Target, a bacterial carbonic anhydrase: MSLKRVAGKSDIRELHRETPIADWLRYHNLWEGPHSYEAPKLLIVTCMDYRIHLHVPERFAYVLRLAGANLRHREFDLACVLAFAGIRHVCLVGHTDCAMESLKDKREVFASGLQRVGGWSKTGAELQFDLCAPRLNLPNVIDFILFEGAWLERRFPGILVAPLIYDVKDGALYQIVRQS

Starting binder, a 66-residue minibinder: NDYDEEYYREKEKKQLEAVLKAVKRLKKSKSLTPIERDFAVRSARQFLEWYAANNGEDPDELLALL

This is the structural model for those sequences.
């Protein structure tokens, strides 16, 4: 798999072209399209990493910020947006240099930090990591975003999920494409 | 590709094994505060219920390990 920067409408996958997903890709990368909407058309799910600066028209989208863009523990938040707002389009946005890609290797860092800042015992912090991290570790952010996007579409058959990558170096959105 | 159901079932089995090892440590621990123990028990329950639902299993058997 490789990344393709959206530099024009013709770069956008045909599946997404006539949807709010394409509207967002054009607005975010190219500043094309309306600066405001009457009601939300899109759900954006991405990481809480402070380096992510989303460009979103006014009233255009709901936004969820979660570690590694991982909805596995927040499925009800997604369901609320779909059910109450009637949203049918979701952008699931991972990012480059994601800390969650090596979560499994960060047990000591996590436990030390939670002790220092959170006031937890060593044993309590280690157990929190050991009980939660296996489900949340990302083996590779690209593979994860592709898998989770497909899994979400199977769970909610009426929605379309675009798996995307935000590059923290240039602030642009990239599509995930098959290498030829 | 990494999208087939067999790949994810095997991955979830490995996750379960890791979580069950942590559950054993939780049950043997004597140093946890009541609050820390409550969070750990809730985290373990959440995983076990999630795992059972994803794999079509009865959660009661897994939850009995807590």
């Amino acid at each position: 798999m490789s990344l393709k920067r959206v530099a024009g409408k013709s770069d956008i996958r045909e599946l997404h072209r006539e949807t709010p997903i394409a509207d967002w890709l054009r607005y975010h990368n190219l500043w094309e399209g309306p600066h405001s909407y009457e009601a939300p058309k899109l759900l954006i799910v991405t990481c809480m990493d402070y380096r992510i600066h989303l460009h979103v028209p006014e009233r255009f989208a709901y936004v969820l910020r979660l570690a590694g863009a991982n909805l596995r523990h927040r499925e009800f938040d997604l369901a609320c947006v779909l059910a109450f707002a009637g949203i049918r389009h979701v952008c699931l946005v991972g990012h480059t240099d994601c800390a969650m890609e090596s979560l499994k290797d960060k047990r000591e860092v996590f436990a030390s930090g939670l002790q220092r800042v959170g006031g937890w015992s060593k044993t309590g912090a280690e157990l929190q990591f050991d009980l939660c991290a296996p489900r949340l570790n990302l083996p590779n952010v690209i593979d994860f975003i592709l898998f989770e996007g497909a899994w979400l579409e199977r769970r909610f058959p009426g929605i379309l999920v675009a798996p995307l990558i935000y590059d923290v170096k240039d602030g642009a959105l990239y599509q995930i494409v098959r290498q030829s | 590709n990494d999208y087939d159901e067999e790949y994810y079932r095997e991955k979830e089995k490995k996750q379960l094994e890791a979580v069950l090892k942590a559950v054993k440590r939780l049950k043997k621990s004597k140093s946890l505060t009541p609050i820390e123990r409550d969070f750990a028990v809730r985290s373990a329950r959440q995983f076990l219920e999630w795992y059972a639902a994803n794999n079509g299993e009865d959660p009661d058997e897994l939850l009995a390990l807590l």

The site is largely helical. Binder helix 1 runs along target L127, D130, L131 and P134 toward F147, while helix 2 meets W120, S121, Q128, R135 and R72. All structures and binding outcomes here are computed, not measured.

The first variant changes L to F at position 32, E to D at 36 and S to I at 43, and it underperforms the starting binder in silico. Originally, loop residue L32 rests against target T123 and L127, while in helix 2, E36 hydrogen-bonds to target S121 and S43 to Q128. The variant cannot be placed reliably, but aspartate has less reach and isoleucine cannot make serine's bond. The starting binder remains the current lead.

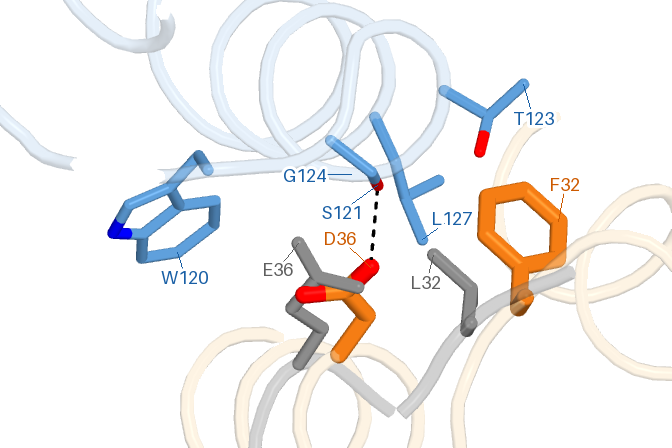
Binder L32F and E36D near target S121, T123 and L127, with old side chains gray, new ones orange and target residues blue. Dashes in these pictures mark polar contacts in a single prediction; only those that persist from model to model count as bonds in the text.

Changing Y to V at position 8, Q to A at 15 and A to E at 53 comes out ahead in the prediction. In helix 1, V8 gives up most contact with target F147, and A15 stays against P134 without glutamine's backbone hydrogen bond. In helix 2, E53 newly touches and hydrogen-bonds to target W151, which may outweigh those losses. All three mutations carry forward.

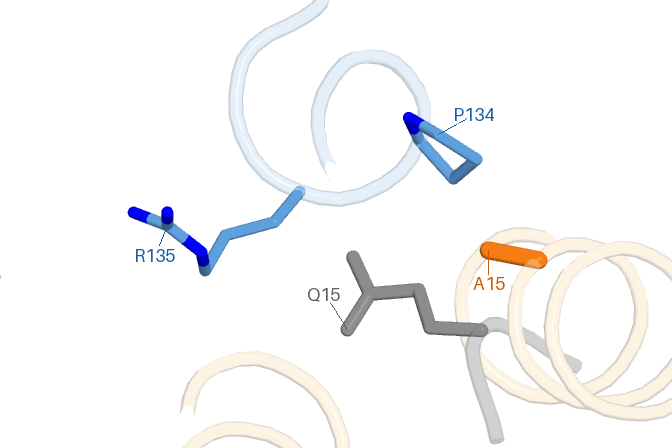
Binder Q15A beside target P134 and R135.

A variant with L to R at position 32 and F to L at 39 comes out behind the current lead in the prediction. L39, in helix 2, still meets target W120, but R32 loses L127 and only grazes S121 and T123. A charged side chain probably covers this patch less well than leucine.

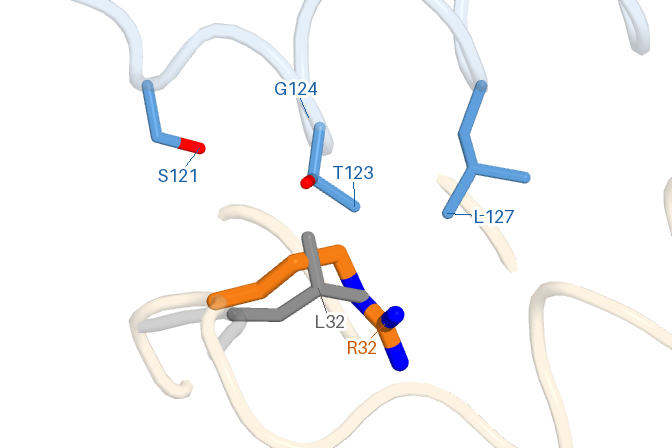
Binder L32R near target S121, T123 and L127.

Mutating F to Y at position 39 and S to Q at 43 is computed to be unfavorable. Y39 keeps target W120, whereas the longer Q43 trades the Q128 hydrogen bond for contact with C132. Binder E53 also loses its bond to W151, so the cost may be spread along helix 2.

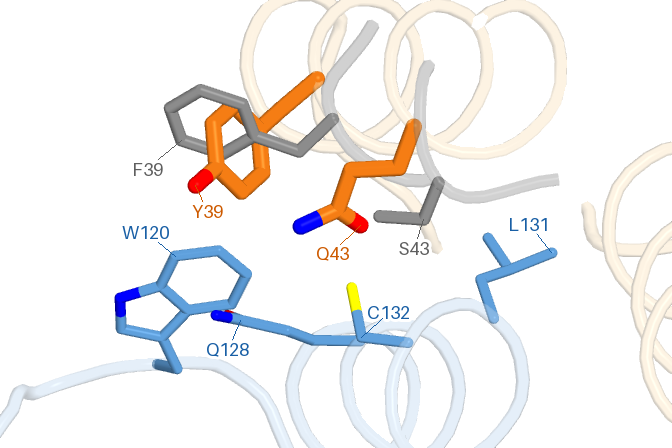
Binder S43Q and F39Y with target W120, Q128 and C132.

Together, T to G at position 33, A to G at 40 and Q to D at 46 are predicted to be tolerated, leaving the current lead in place. Loop position 33 has no lasting target contact, and helix 2 position 40 only brushes Q128 and L131. D46, in the same helix, loses glutamine's hydrogen bond to target R135 and most contact with H73, though its charge may compensate near the arginine.

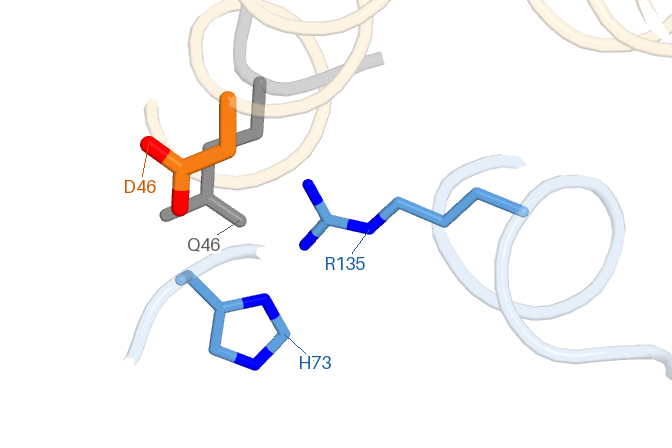
Binder Q46D beside target H73 and R135.

Combining A to G at position 40, Q to D at 46 and N to R at 54 makes little predicted difference. G40 and D46 again make scant contact. In helix 2, N54 hydrogen-bonds to target R72; R54 instead meets F147 and W151 and forms a salt bridge with E148. Its positive charge near R72 may cancel that gain, and the mutations are not retained.

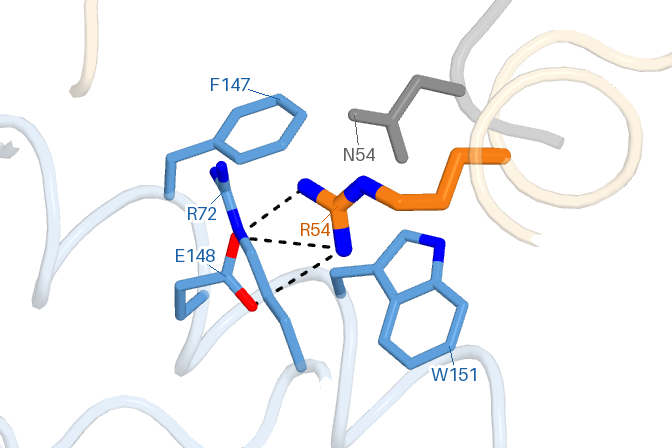
Binder R54, replacing N54, among target R72, F147, E148 and W151.

The variant with D to G at position 2 and A to I at 15 underperforms in silico. Near the binder's N terminus, D2 touches target M1 and L146, and glycine gives up both. I15 meets P134 just as alanine does, so its bulk brings no new partner.

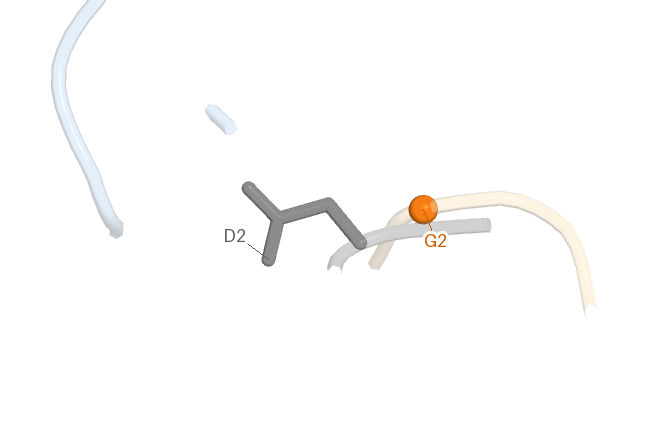
Binder D2G, with the old binder laid onto the new pose.

Changing V to M at position 8, A to P at 22 and F to A at 39 is predicted to be advantageous, and this variant becomes the current lead. Where valine only skims target F147, the long, flexible M8 spans P139, D143 and F147, and binder Y7 and K11 also reach P139. P22, in helix 1, keeps contact with D130 and L131, and A39 still touches W120. The broader contact around position 8 is a plausible, though not isolated, cause.

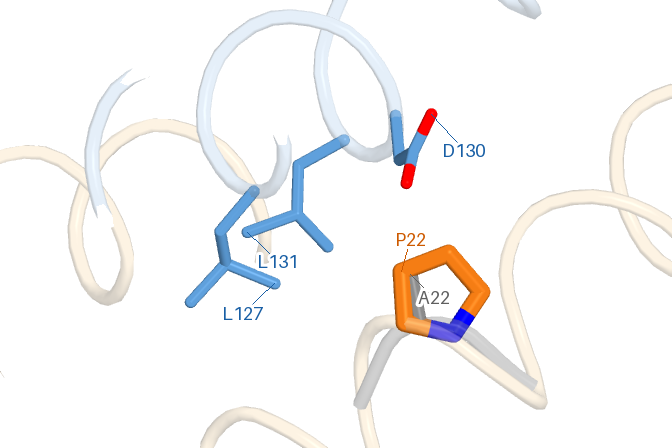
Binder A22P beside target L127, D130 and L131.

With V to T at position 23, Q to D at 46 and N to R at 54, the prediction hardly moves, and the current lead stands. Position 23, in helix 1, grazes target L131 either way. D46 loses H73 but makes a backbone hydrogen bond with R135. R54 again exchanges the R72 bond for an E148 salt bridge, while binder E53 lets go of W151, so gains and losses seem to balance.

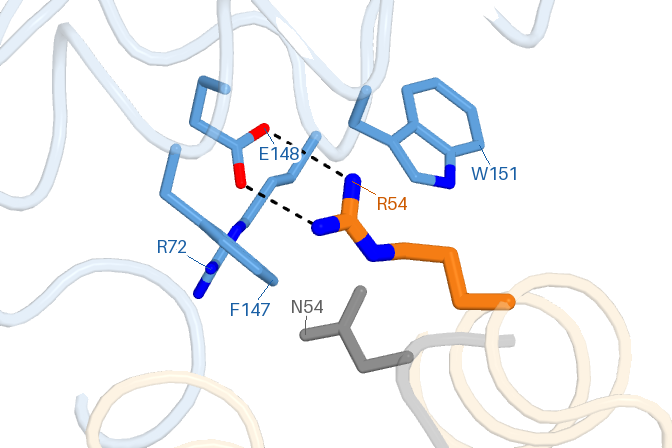
Binder N54R with target R72, E148 and W151.

Mutating R to M at position 25, S to N at 43 and F to Y at 47 is predicted to be highly damaging. In helix 1, R25 lies against target L127 and pairs with D130, despite the nearby positive R107; neutral methionine loses the salt bridge and most of the L127 contact. N43 preserves the Q128 bond, but Y47, in helix 2, keeps only R135 and loses P134. Either loss could contribute.

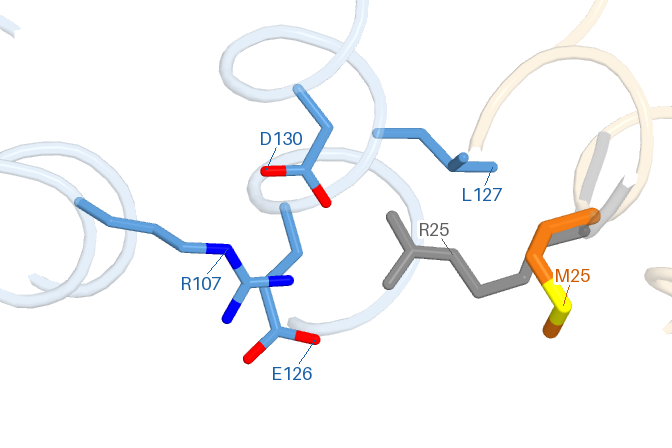
Binder R25M near target R107, L127 and D130.

A variant carrying L to P at position 26, E to Q at 36 and F to N at 47 comes out far behind in the prediction. In the current lead, L26 covers target L127, E36 bonds to S121, and F47 lies over P134 and R135. No dependable pose emerges, but proline could distort helix 1, and asparagine removes a broad hydrophobic face.

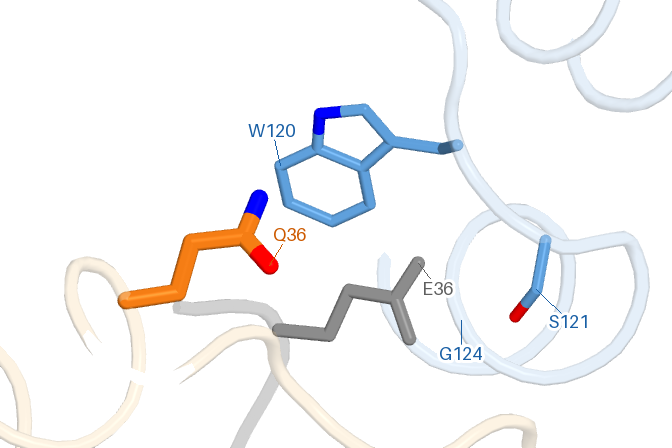
Binder E36Q near target W120 and S121, with the variant laid onto the earlier design's pose.

Changing A to I at position 15, A to H at 40 and Q to F at 46 is computed to be strongly unfavorable. The original residues meet target P134, L127, and H73 with R135, respectively. The variant's placement is uncertain; larger side chains may crowd the interface, and phenylalanine cannot supply glutamine's side-chain hydrogen bonds.

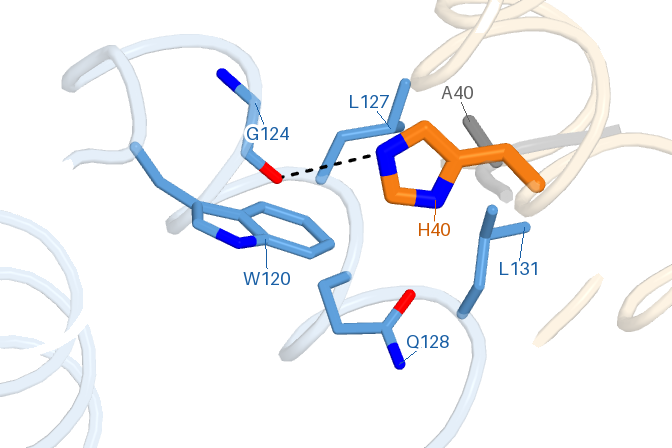
Binder A40H near target L127, Q128 and L131.

Next, Y to F at position 3, P to A at 22 and T to S at 33 together underperform in silico. Y3, in the N-terminal loop, lies against target L146 and F147, whereas F3 makes no stable contact, and binder D2 loses a salt bridge with R178. A22 retains proline's contacts and S33 has none, which points tentatively to the loosened N terminus.

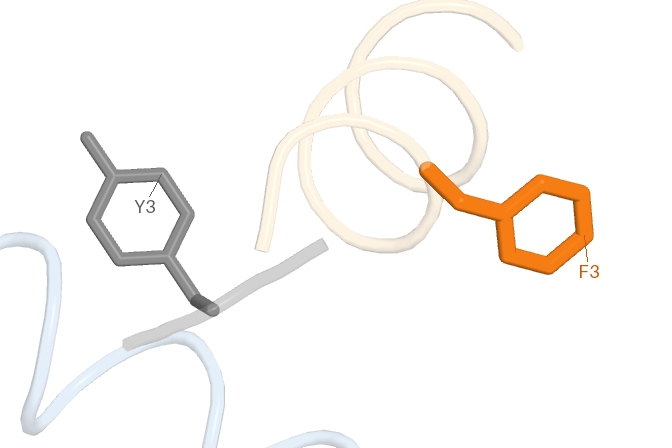
Binder Y3F, with the old binder laid onto the new pose.

The combination of K to V at position 11, R to Y at 25 and E to Q at 36 comes out far behind in the prediction. V11, in helix 1, keeps target P139. Y25, however, loses the D130 salt bridge and only skims T123 and L127, while Q36 keeps a bond to S121 but loses its backbone, W120 and G124. Binder L26 and L32 also lose contacts, suggesting that this end of the interface loosens.

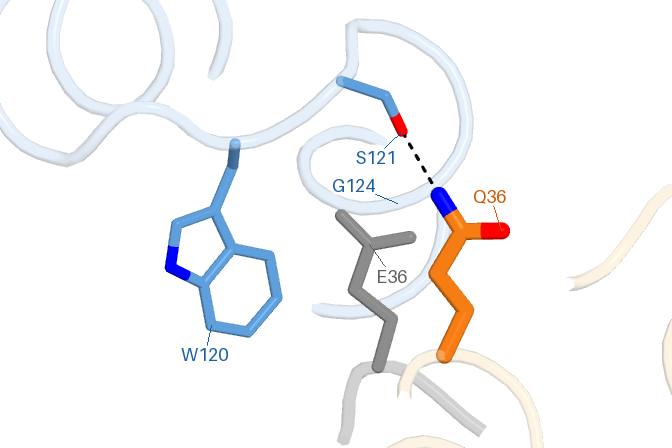
Binder E36Q beside target W120, S121 and G124.

Mutating M to I at position 8, P to A at 22 and V to I at 23 is predicted to be roughly neutral and is not carried forward. A22 still meets target D130 and L131, so proline appears dispensable, and I23 remains peripheral. I8 keeps F147 but loses P139 and D143; the contacts do not explain why this costs so little.

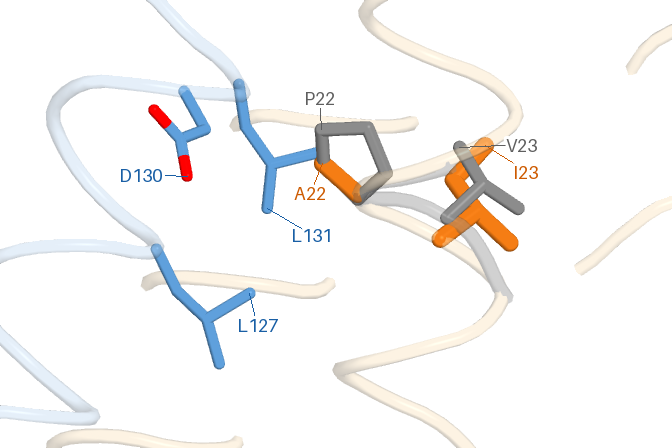
Binder P22A and V23I near target D130 and L131.

A variant with E to H at position 12 and T to G at 33 outperforms the current lead in silico and replaces it. In helix 1, E12 only brushes target F147, whereas the H12 ring settles against it, probably a better match for an aromatic surface than a carboxylate. Binder R25 shifts its salt bridge from D130 to E126. G33 makes no lasting contact, although an effect on the loop cannot be excluded.

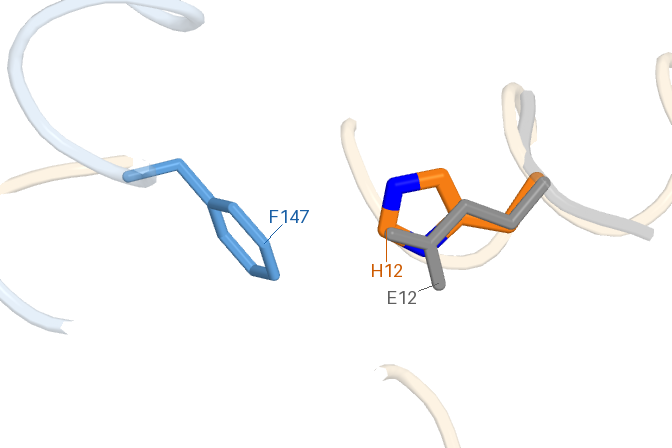
Binder E12H beside target F147.

This variant is the best overall, predicted to be far ahead of the starting binder: NDYDEEYMREKHKKALEAVLKPVKRLKKSKSLGPIERDAAVRSARQFLEWYAENNGEDPDELLALL

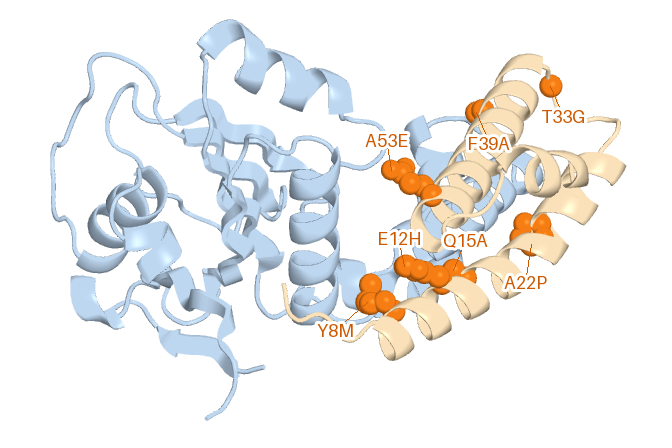
The final complex, with the target pale blue, the binder pale orange and side chains that differ from the start as orange spheres.

Because mutations come in groups, preferences at single positions are inferences. Around target F147 and P139, the predictions favor tyrosine at binder position 3, a hydrophobic residue at 8 and histidine at 12, with glutamate at 53 reaching W151. Across L127, L131 and P134, they favor nonpolar coverage from binder L26 and F47, with small residues at 15 and 40 and alanine sufficient at 39. The favored polar anchors are binder R25 beside acidic E126 and D130, E36 at S121, and S43 at Q128. Positions 22, 23, 33 and 54 appear more permissive, and 46 accepts aspartate. The predictions argue against removing the charge at 25, altering E36, replacing L32 or F47, stripping the side chain from D2, or adding bulk at 15, 40 and 43.